Side-chain preferences of a minibinder against phosphoserine phosphatase

The site addressed here on phosphoserine phosphatase is chemically mixed. Its helices and loops expose small nonpolar side chains and backbone groups among acidic and basic residues, so a binder must cover the nonpolar patches while giving nearby polar groups either a partner or access to water.

Target sequence: MSSSPYTLVLQAPLLSASPLAAVAELSGTTDIERVSDSVARLHGVDPARRADIVAYCEQHGLDAAFVPSGRRFADFGLVVSDMDSTLITIECIDEIADMVGVKHLVAEVTERSMRGELDFTASLKERVALLAGLEESALETVYRERVRLTPGADTLLAACKANGVRFMLVSGGFTFFTERLKAELGLDYAFANVLEVADGKLTGRVKGDIVDANAKARLLMEVRQELGLAPDQVIAMGDGANDLKMLAEAGLGVAYKAKPVVRAQADVALNHVGLEGVVNLFA

Starting design, an 88-residue minibinder: QLPRGSPAYRERKRAFANVAEDLFEAIFSGLNREQVREYAEALRPFRDDEILWRYLLEYLSEYIERYDGENRELVRELREELEAIAEE

In silico complex, binder last:
Amino acid sequence: MSSSPYTLVLQAPLLSASPLAAVAELSGTTDIERVSDSVARLHGVDPARRADIVAYCEQHGLDAAFVPSGRRFADFGLVVSDMDSTLITIECIDEIADMVGVKHLVAEVTERSMRGELDFTASLKERVALLAGLEESALETVYRERVRLTPGADTLLAACKANGVRFMLVSGGFTFFTERLKAELGLDYAFANVLEVADGKLTGRVKGDIVDANAKARLLMEVRQELGLAPDQVIAMGDGANDLKMLAEAGLGVAYKAKPVVRAQADVALNHVGLEGVVNLFA
Amino acid sequence: QLPRGSPAYRERKRAFANVAEDLFEAIFSGLNREQVREYAEALRPFRDDEILWRYLLEYLSEYIERYDGENRELVRELREELEAIAEE
């Protein structure tokens, strides 16, 4: 037990003494480090105890992660993040559709796709076509009024800069948003689908290559290789089933407020804390 | 159960991600009965991860509850195949 190469990191908005003590007992370790009011590290915990610990933590509002002992955030070279519902709090296409009153039409295209009537690319193109004629300035309004960083994103980005860790945004959404985020936040890479604009209005078409789930994983691998990084030097973050391949290609896959199947497959799930929780995993 | 963090554990996670995401995309394209059997067999190696299997079945069940038509019936057949695999 005490010779395990793993540290159990517990997080919550407020990590009370009683839940911490309960998890410590389940873990069988006496090597406990309380880092702050929201973070504790239990050293030398056997991952075989994970099921009982995770079950307790789910019932008591705690995020529990097993990470290799002694890993430092600076040991990573790249963090890769999805945009919608991960780096930012919203789904941009839904907010655009809502603003211009076509949310029900976008939902209908999504339902046709889910019924098997449109493949992913056709579905994306039909949803974008519903935006034809929209002033590009409306997208700027969505960005200004509705796009908000996920709690803790600023802490994570600051940690990346302080430790020489590159940050990559990759999204099935649109470059209108990812390029603005890249510029505003000083991101190193941003990839997304391109909305075609003519005479200040959306044409209703997507230009160039489609960034789908396979593209997210491929772009992660390409940037990692370009930077000369090993897979274990990459963190990837996402929330949806369309992030499974990307998360699996990273040395550490983080499911952020994610669907259950994504949480079960990822290396780490964060359900109760913000993205600062990624930094808090490491010494 | 494979040790978490081992090379074998990580390769298994990658294999699942590839099959599962391809299935979720194939649902968008419309399943056929041959694909139902093919995906059920491709997922069989992962049946021993009870948590992952349960959440996979939950994903399919949510689809079945929300959508209708021929594709729903094929997704229901897939779920039934996966349930049968779990009982083996």
């Amino acid at each position: 037990m005490s010779s395990s190469p793993y540290t159990l990191v517990l997080q919550a908005p407020l990590l009370s003494a009683s839940p911490l003590a309960a998890v410590a007992e389940l873990s069988g370790t006496t090597d406990i480090e309380r880092v702050s009011d929201s973070v504790a590290r239990l050293h030398g915990v056997d991952p075989a105890r994970r099921a009982d610990i995770v079950a307790y933590c789910e019932q008591h509002g705690l995020d529990a992660a097993f990470v290799p002992s002694g890993r430092r955030f600076a040991d990573f070279g790249l963090v890769v993040s999805d945009m919608d519902s991960t780096l930012i709090t919203i789904e941009c296409i839904d907010e655009i559709a809502d603003m211009v009153g076509v949310k029900h039409l976008v939902a209908e295209v999504t339902e046709r796709s889910m019924r098997g009537e449109l493949d992913f690319t056709a579905s994306l193109k039909e949803r974008v076509a519903l935006l034809a004629g929209l002033e590009e300035s409306a997208l700027e309004t969505v960005y200004r009024e509705r796009v908000r960083l996920t709690p803790g994103a600023d802490t994570l980005l600051a940690a990346c800069k302080a430790n020489g860790v590159r940050f990559m945004l990759v999204s099935g959404g649109f470059t209108f948003f990812t390029e603005r985020l890249k510029a505003e936040l000083g991101l190193d890479y941003a990839f997304a689908n391109v909305l075609e604009v003519a005479d200040g209005k959306l044409t209703g078409r997507v230009k160039g290559d489609i960034v789908d789930a396979n593209a997210k994983a491929r772009l992660l691998m390409e940037v990692r290789q370009e930077l000369g990084l090993a897979p274990d030097q990459v963190i990837a973050m996402g929330d949806g089933a369309n992030d499974l391949k990307m998360l699996a290609e990273a040395g550490l896959g983080v499911a952020y407020k994610a669907k259950p199947v994504v949480r079960a497959q990822a290396d780490v799930a964060l359900n109760h804390v913000g993205l600062e929780g990624v930094v808090n995993l490491f010494a | 159960q494979l040790p978490r963090g081992s090379p074998a554990y990580r390769e298994r996670k990658r294999a699942f991600a590839n099959v599962a995401e391809d299935l979720f995309e194939a649902i968008f394209s419309g399943l056929n009965r041959e694909q139902v059997r093919e995906y059920a067999e491709a997922l069989r190696p992962f049946r021993d991860d009870e948590i992952l299997w349960r959440y996979l079945l939950e994903y399919l069940s949510e689809y079945i509850e929300r959508y209708d038509g021929e594709n729903r019936e094929l997704v229901r057949e897939l779920r039934e195949e996966l349930e049968a695999i779990a009982e083996e």

All structures are predictions, and the binding outcomes are calculated from their interfaces, not measured. Each step applies one or more mutations to the template, meaning the best design so far, and is judged against it.

In step 1, Phe28→Arg in the binder's first helix increases predicted affinity. The phenylalanine lies against target Ser113 and Met114, whereas the arginine hydrogen-bonds to Ser113, and its backbone forms a hydrogen bond with that of target Leu118. A long side chain with a polar tip plausibly suits this partly polar spot, where a target helix ends in a loop. Arg28 enters the template.

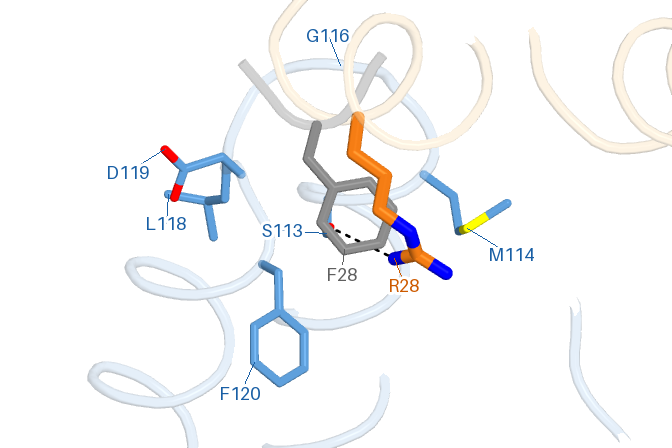
Phe28→Arg near target Ser113, Met114 and Leu118, with the old side chain gray, the new one orange and target residues blue. Throughout, dashed lines are the polar contacts of just the one model drawn; a bond that most other predictions lack is treated as absent in the text.

Step 2 changes the adjacent binder residue, Ser29→His, and is computed to be unfavorable. Serine only grazes the target loop at Gly116, Leu118 and Asp119, while histidine contacts and hydrogen-bonds to Asp119. Elsewhere, contacts are both gained and lost, the losses including a hydrogen bond from binder Glu21 to the backbone of target Leu244. The larger side chain may shift how the helix sits. Ser29 stays.

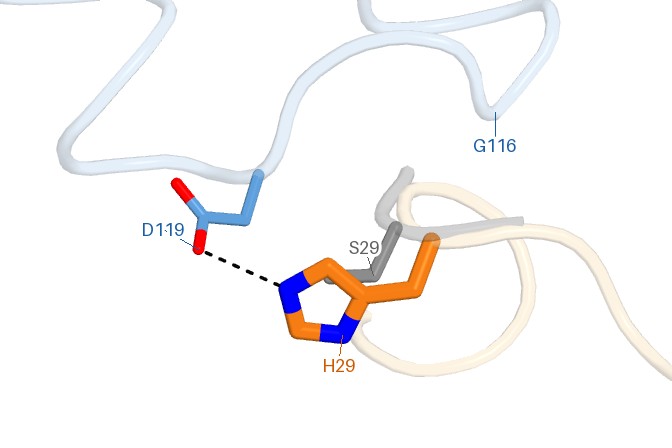
Ser29→His beside target Gly116 and Asp119.

Predicted affinity decreases with Lys13→Glu, the mutation of step 3. This first-helix lysine forms a salt bridge with target Asp267, and glutamate puts a negative charge beside that carboxylate instead. The bridge between binder Arg14 and target Glu249 also disappears. Repulsion and the lost ion pairs are a likely explanation, and the template keeps Lys13.

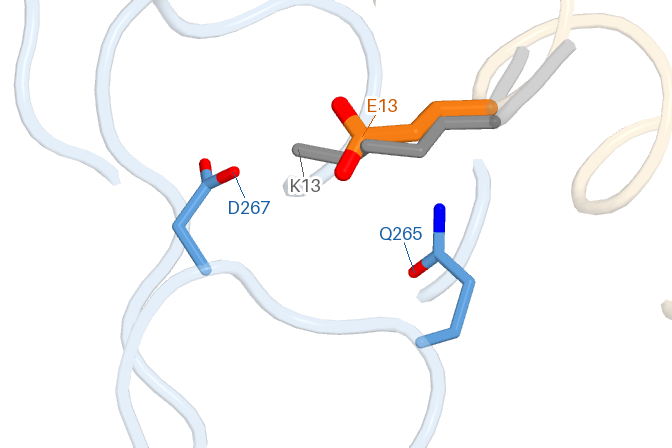
Lys13→Glu with target Gln265 and Asp267.

Step 4 combines Arg28→Lys/Ser29→Asp, and the pair is computed to be unfavorable. Lys28 rests against target Met114 without arginine's hydrogen bonds to Ser113 and Leu118, and Asp29 brings its negative charge up against target Asp119. Binder Glu25 and Gly30 also lose hydrogen bonds to the target backbone at Phe120 and Gly116, respectively. Either mutation could be responsible, and neither is retained.

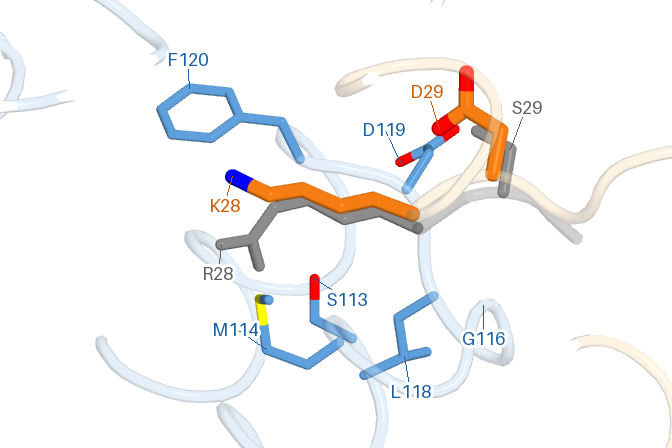
Arg28→Lys/Ser29→Asp near target Ser113, Met114, Leu118 and Asp119.

With Phe16→Asn/Asp68→Trp in step 5, predicted affinity decreases sharply. In the binder's first helix, Phe16 covers target Val261 and Gln265, while asparagine offers only a hydrogen bond to Gln265. Binder position 68, in a loop, makes marginal contact with target Arg115 as either residue. Loss of the aromatic cover is the more evident cause, although the two mutations are not separated. The template is unchanged.

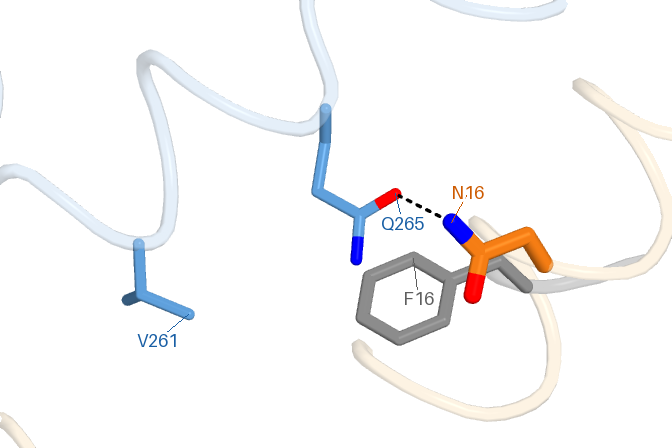
Phe16→Asn with target Val261 and Gln265.

Step 6, Glu21→Ser/Arg28→Gly, leaves predicted affinity about the same. Glu21, in the binder's first helix, contacts target Ala213, Asn242, Leu244 and Lys245 and hydrogen-bonds to the backbone of the latter two; serine reaches only Lys245. Gly28 gives up the bond to target Ser113 but pairs through its backbone with target Glu117 and Leu118. The contacts do not explain why so much trimming is tolerated, though the two effects could offset each other. The pair is not adopted.

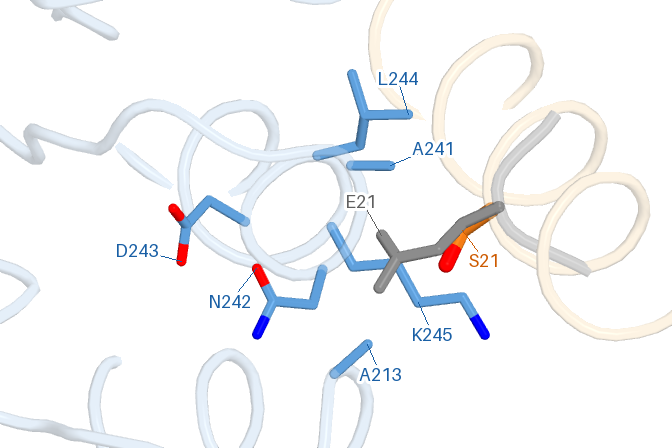
Glu21→Ser near target Ala213, Asn242, Leu244 and Lys245.

In step 7, Lys13→Ile is computed to be strongly unfavorable. The variant yields no reliable model of the complex, so its contacts cannot be described. Isoleucine cannot replace the salt bridge to target Asp267, and together with the glutamate result this suggests that the position needs lysine's charge and reach. Why isoleucine fares worse than a reversed charge is unresolved. Lys13 remains.

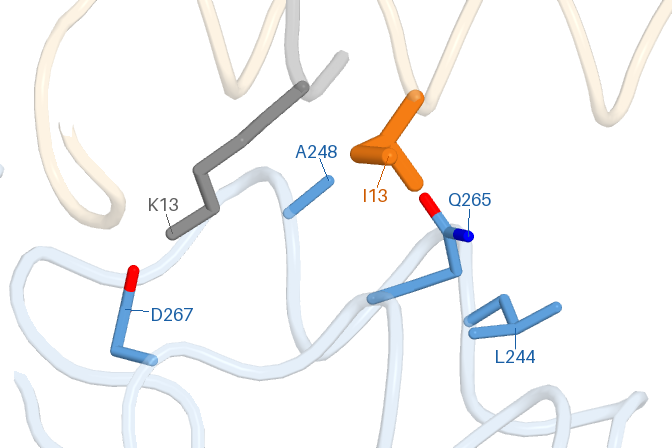
Lys13→Ile with target Leu244, Ala248, Gln265 and Asp267.

Step 8 introduces Arg10→Met/Leu52→Ala, and predicted affinity increases. In the binder's first helix, Arg10 only brushes target Pro231 and Glu249, whereas methionine settles against target Gly251. In the third helix, Leu52 contacts target Ala264 and Gln265, and alanine keeps just Ala264. Binder Arg4 also leaves the similarly charged target Arg50 for Pro68, Asp267 and the backbone of Phe66. A closer fit and relief of repulsion may both contribute, but neither mutation can be credited alone. Both join the template.

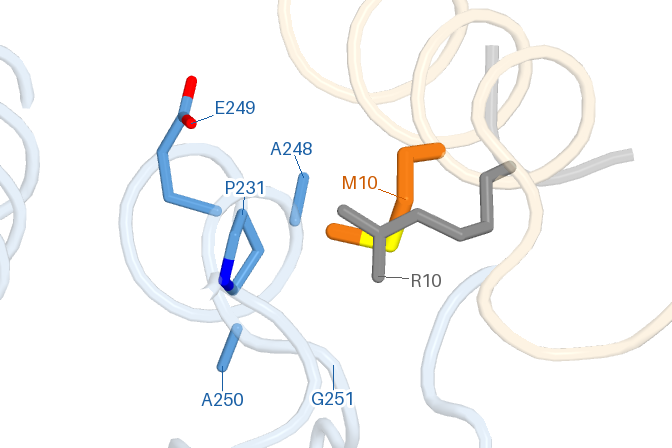
Arg10→Met near target Pro231, Glu249 and Gly251.

Arg28→Tyr, in step 9, is computed to be roughly neutral. The hydrogen bond to target Ser113 gives way to ring contacts with target Met114 and Phe120. Nonpolar contact apparently compensates, so that bond is not indispensable. Arg28 stays in the template.

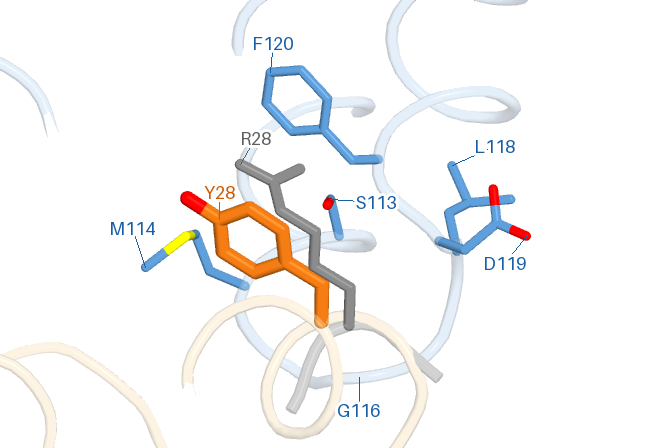
Arg28→Tyr among target Ser113, Met114 and Phe120.

Step 10 makes Arg28→Lys on its own, and predicted affinity decreases. Lysine loses the bond to target Ser113 and shows only a backbone hydrogen bond with target Leu118, while binder Arg4 loses contact with target Asp267. Positive charge alone is evidently insufficient. The flat end groups of arginine and tyrosine may fit better, though shape would not explain the weaker showing of phenylalanine or the tolerance of glycine in step 6. Arg28 is retained.

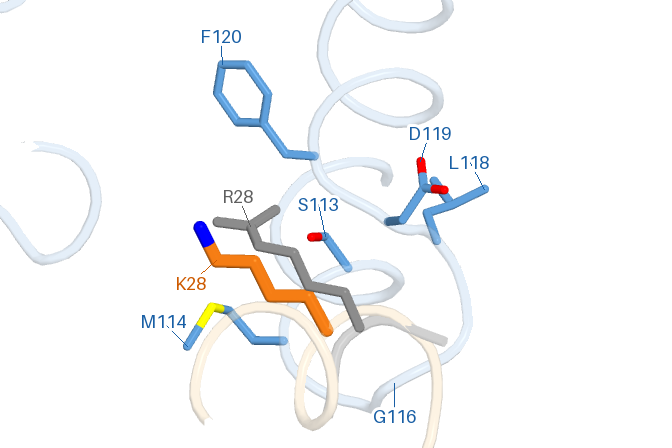
Arg28→Lys near target Ser113, Met114 and Leu118.

A large decrease in predicted affinity follows Ala52→Leu/Arg54→Gly in step 11. Both positions lie in the binder's third helix. Leucine regains contact with target Gln265 alongside Ala264, but glycine abolishes the salt bridge from Arg54 to target Glu58 and makes no lasting contact itself. Glycine also tends to destabilize helices. Since earlier templates accommodate Leu52, the arginine's removal is the likelier main cause, although it is not tested alone. Both mutations are discarded.

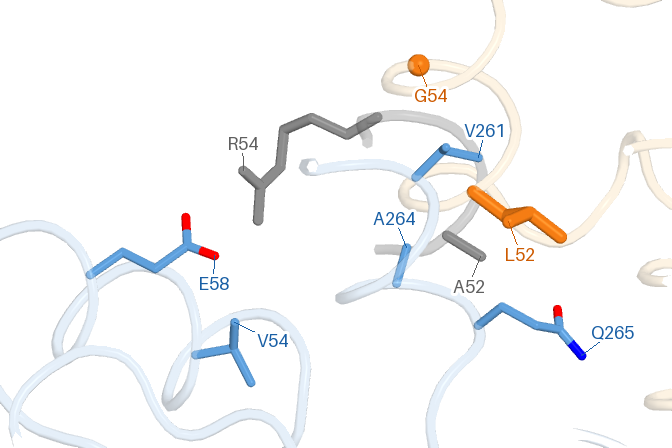
Ala52→Leu/Arg54→Gly with target Glu58, Ala264 and Gln265.

In step 12, Glu21→Tyr is computed to be favorable. Tyrosine keeps the contacts with target Ala213, Leu244 and Lys245 and adds Ala241, giving up Asn242 and the hydrogen bond to the Leu244 backbone. The gain comes despite a lost salt bridge between binder Asp22 and target Lys245. The patch is largely nonpolar, counting the lysine's aliphatic stem, so a ring probably covers it better than a carboxylate or a small serine. Tyr21 is carried forward.

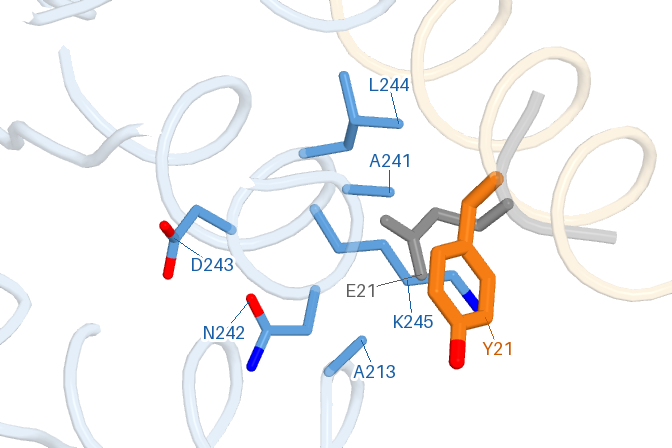
Glu21→Tyr against target Ala213, Ala241, Leu244 and Lys245.

Predicted affinity is essentially unchanged by Ile51→Leu in step 13. Both isomers, near the start of the binder's third helix, contact target Arg50 and Val54. Leucine loses target Ala51, whose backbone gains a hydrogen bond from binder Arg54. Either branched nonpolar side chain seems adequate, and Ile51 stays.

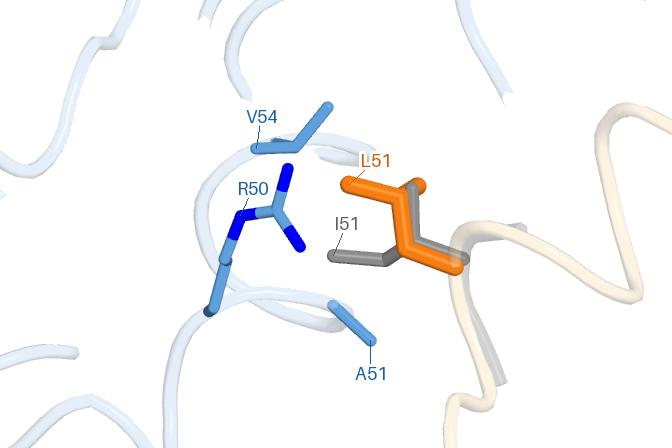
Ile51→Leu beside target Arg50, Ala51 and Val54.

Step 14, Arg4→Pro in the binder's N-terminal loop, is computed to be about neutral. Arginine hydrogen-bonds to the backbone of target Phe66 and touches Pro68; proline keeps Pro68 and rests against target Tyr6. Ring contact may make up for the lost hydrogen bond. The template keeps Arg4.

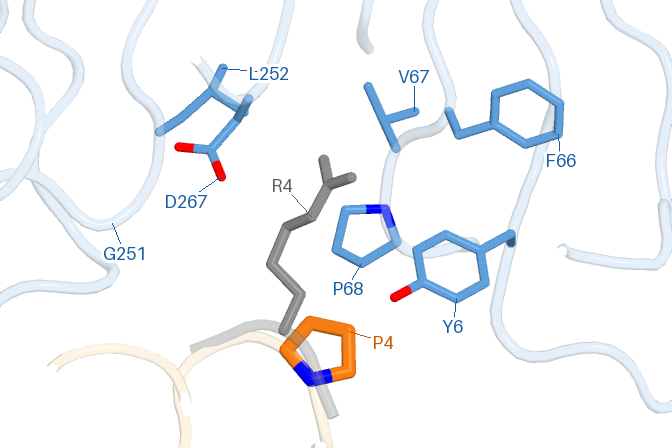
Arg4→Pro near target Tyr6, Phe66 and Pro68.

Gly5→Asn, in the same loop, has little effect on predicted affinity in step 15. Glycine scarcely reaches target Asp232, whereas asparagine contacts both Asp232 and Gly251. Meanwhile, binder Tyr9 and Met10 lose contact with target Asp267 and Glu249, respectively, which may cancel any gain. Gly5 remains.

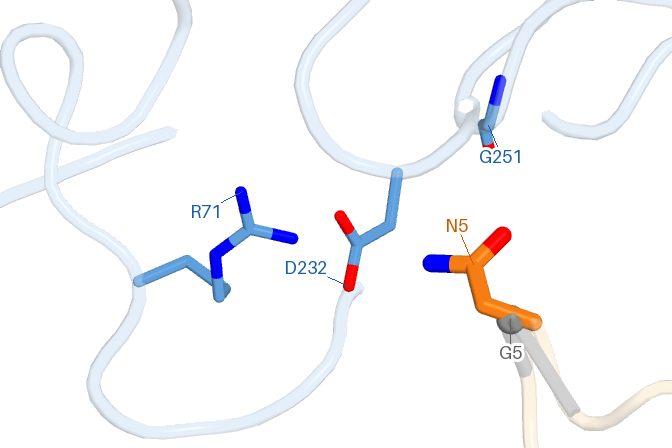
Gly5→Asn with target Asp232 and Gly251.

In step 16, Glu50→Ile produces no clear change in predicted affinity. This residue of the binder's third helix only skims target Ala51 before and after, so its chemistry probably matters little to the interface. The mutation is not kept.

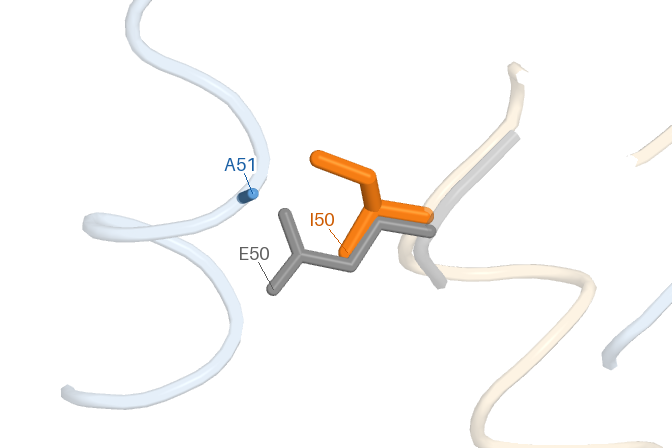
Glu50→Ile beside target Ala51.

Step 17 pairs Asn32→Thr/Glu58→Gln, and predicted affinity holds about level. Binder position 32, in a loop, has no persistent target contact in either form. In the third helix, Gln58 preserves the contact with target Pro260 but loses glutamate's salt bridge to target Arg263. The bridge from binder Arg54 to the target's own Glu58 is also lost, which cautions against attributing step 11 to that ion pair alone. The template is unchanged.

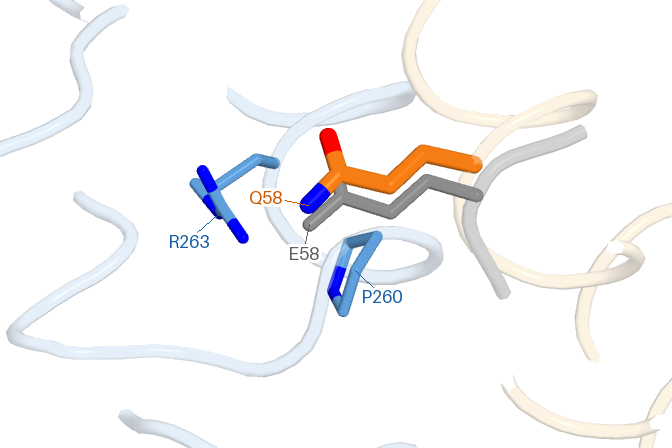
Glu58→Gln with target Pro260 and Arg263.

The best design overall is that of step 12, which carries Arg10→Met/Glu21→Tyr/Phe28→Arg/Leu52→Ala. Its predicted affinity is far higher than that of the starting design, and its interface is modelled with confidence.

Final sequence: QLPRGSPAYMERKRAFANVAYDLFEAIRSGLNREQVREYAEALRPFRDDEIAWRYLLEYLSEYIERYDGENRELVRELREELEAIAEE

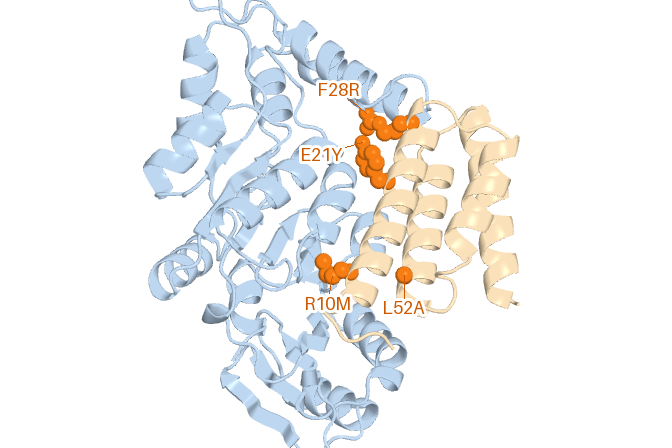
The whole final complex, with the target pale blue, the binder pale orange and side chains that differ from the start shown as orange spheres.

For this target, the predictions favor a first helix that combines a well-placed positive charge with aromatic cover. Binder position 13 prefers lysine opposite target Asp267, with Arg14 pairing with target Glu249 nearby. Position 21 does best with tyrosine over target Ala213, Ala241, Leu244 and Lys245, and position 16 appears to need its phenylalanine near target Gln265. Position 28 accepts arginine or tyrosine beside target Ser113, Met114 and Phe120, while position 29 is best left as a small serine.

Met10 and Ala52 are favored as a pair, against target Gly251 and Ala264. The third helix also presents isoleucine or leucine at position 51 to target Val54, and its Tyr55, Tyr59 and Tyr63 contact target Ala264, Val261 and Met114, respectively, though these tyrosines are untested. Binder positions 4, 5, 32, 50 and 58 tolerate the replacements tried. The predictions argue against glutamate or isoleucine at position 13, lysine at 28 and histidine at 29. On the less certain evidence of paired mutations, they also disfavor an acid facing target Asp119, a small polar residue at binder position 16 and glycine in place of binder Arg54.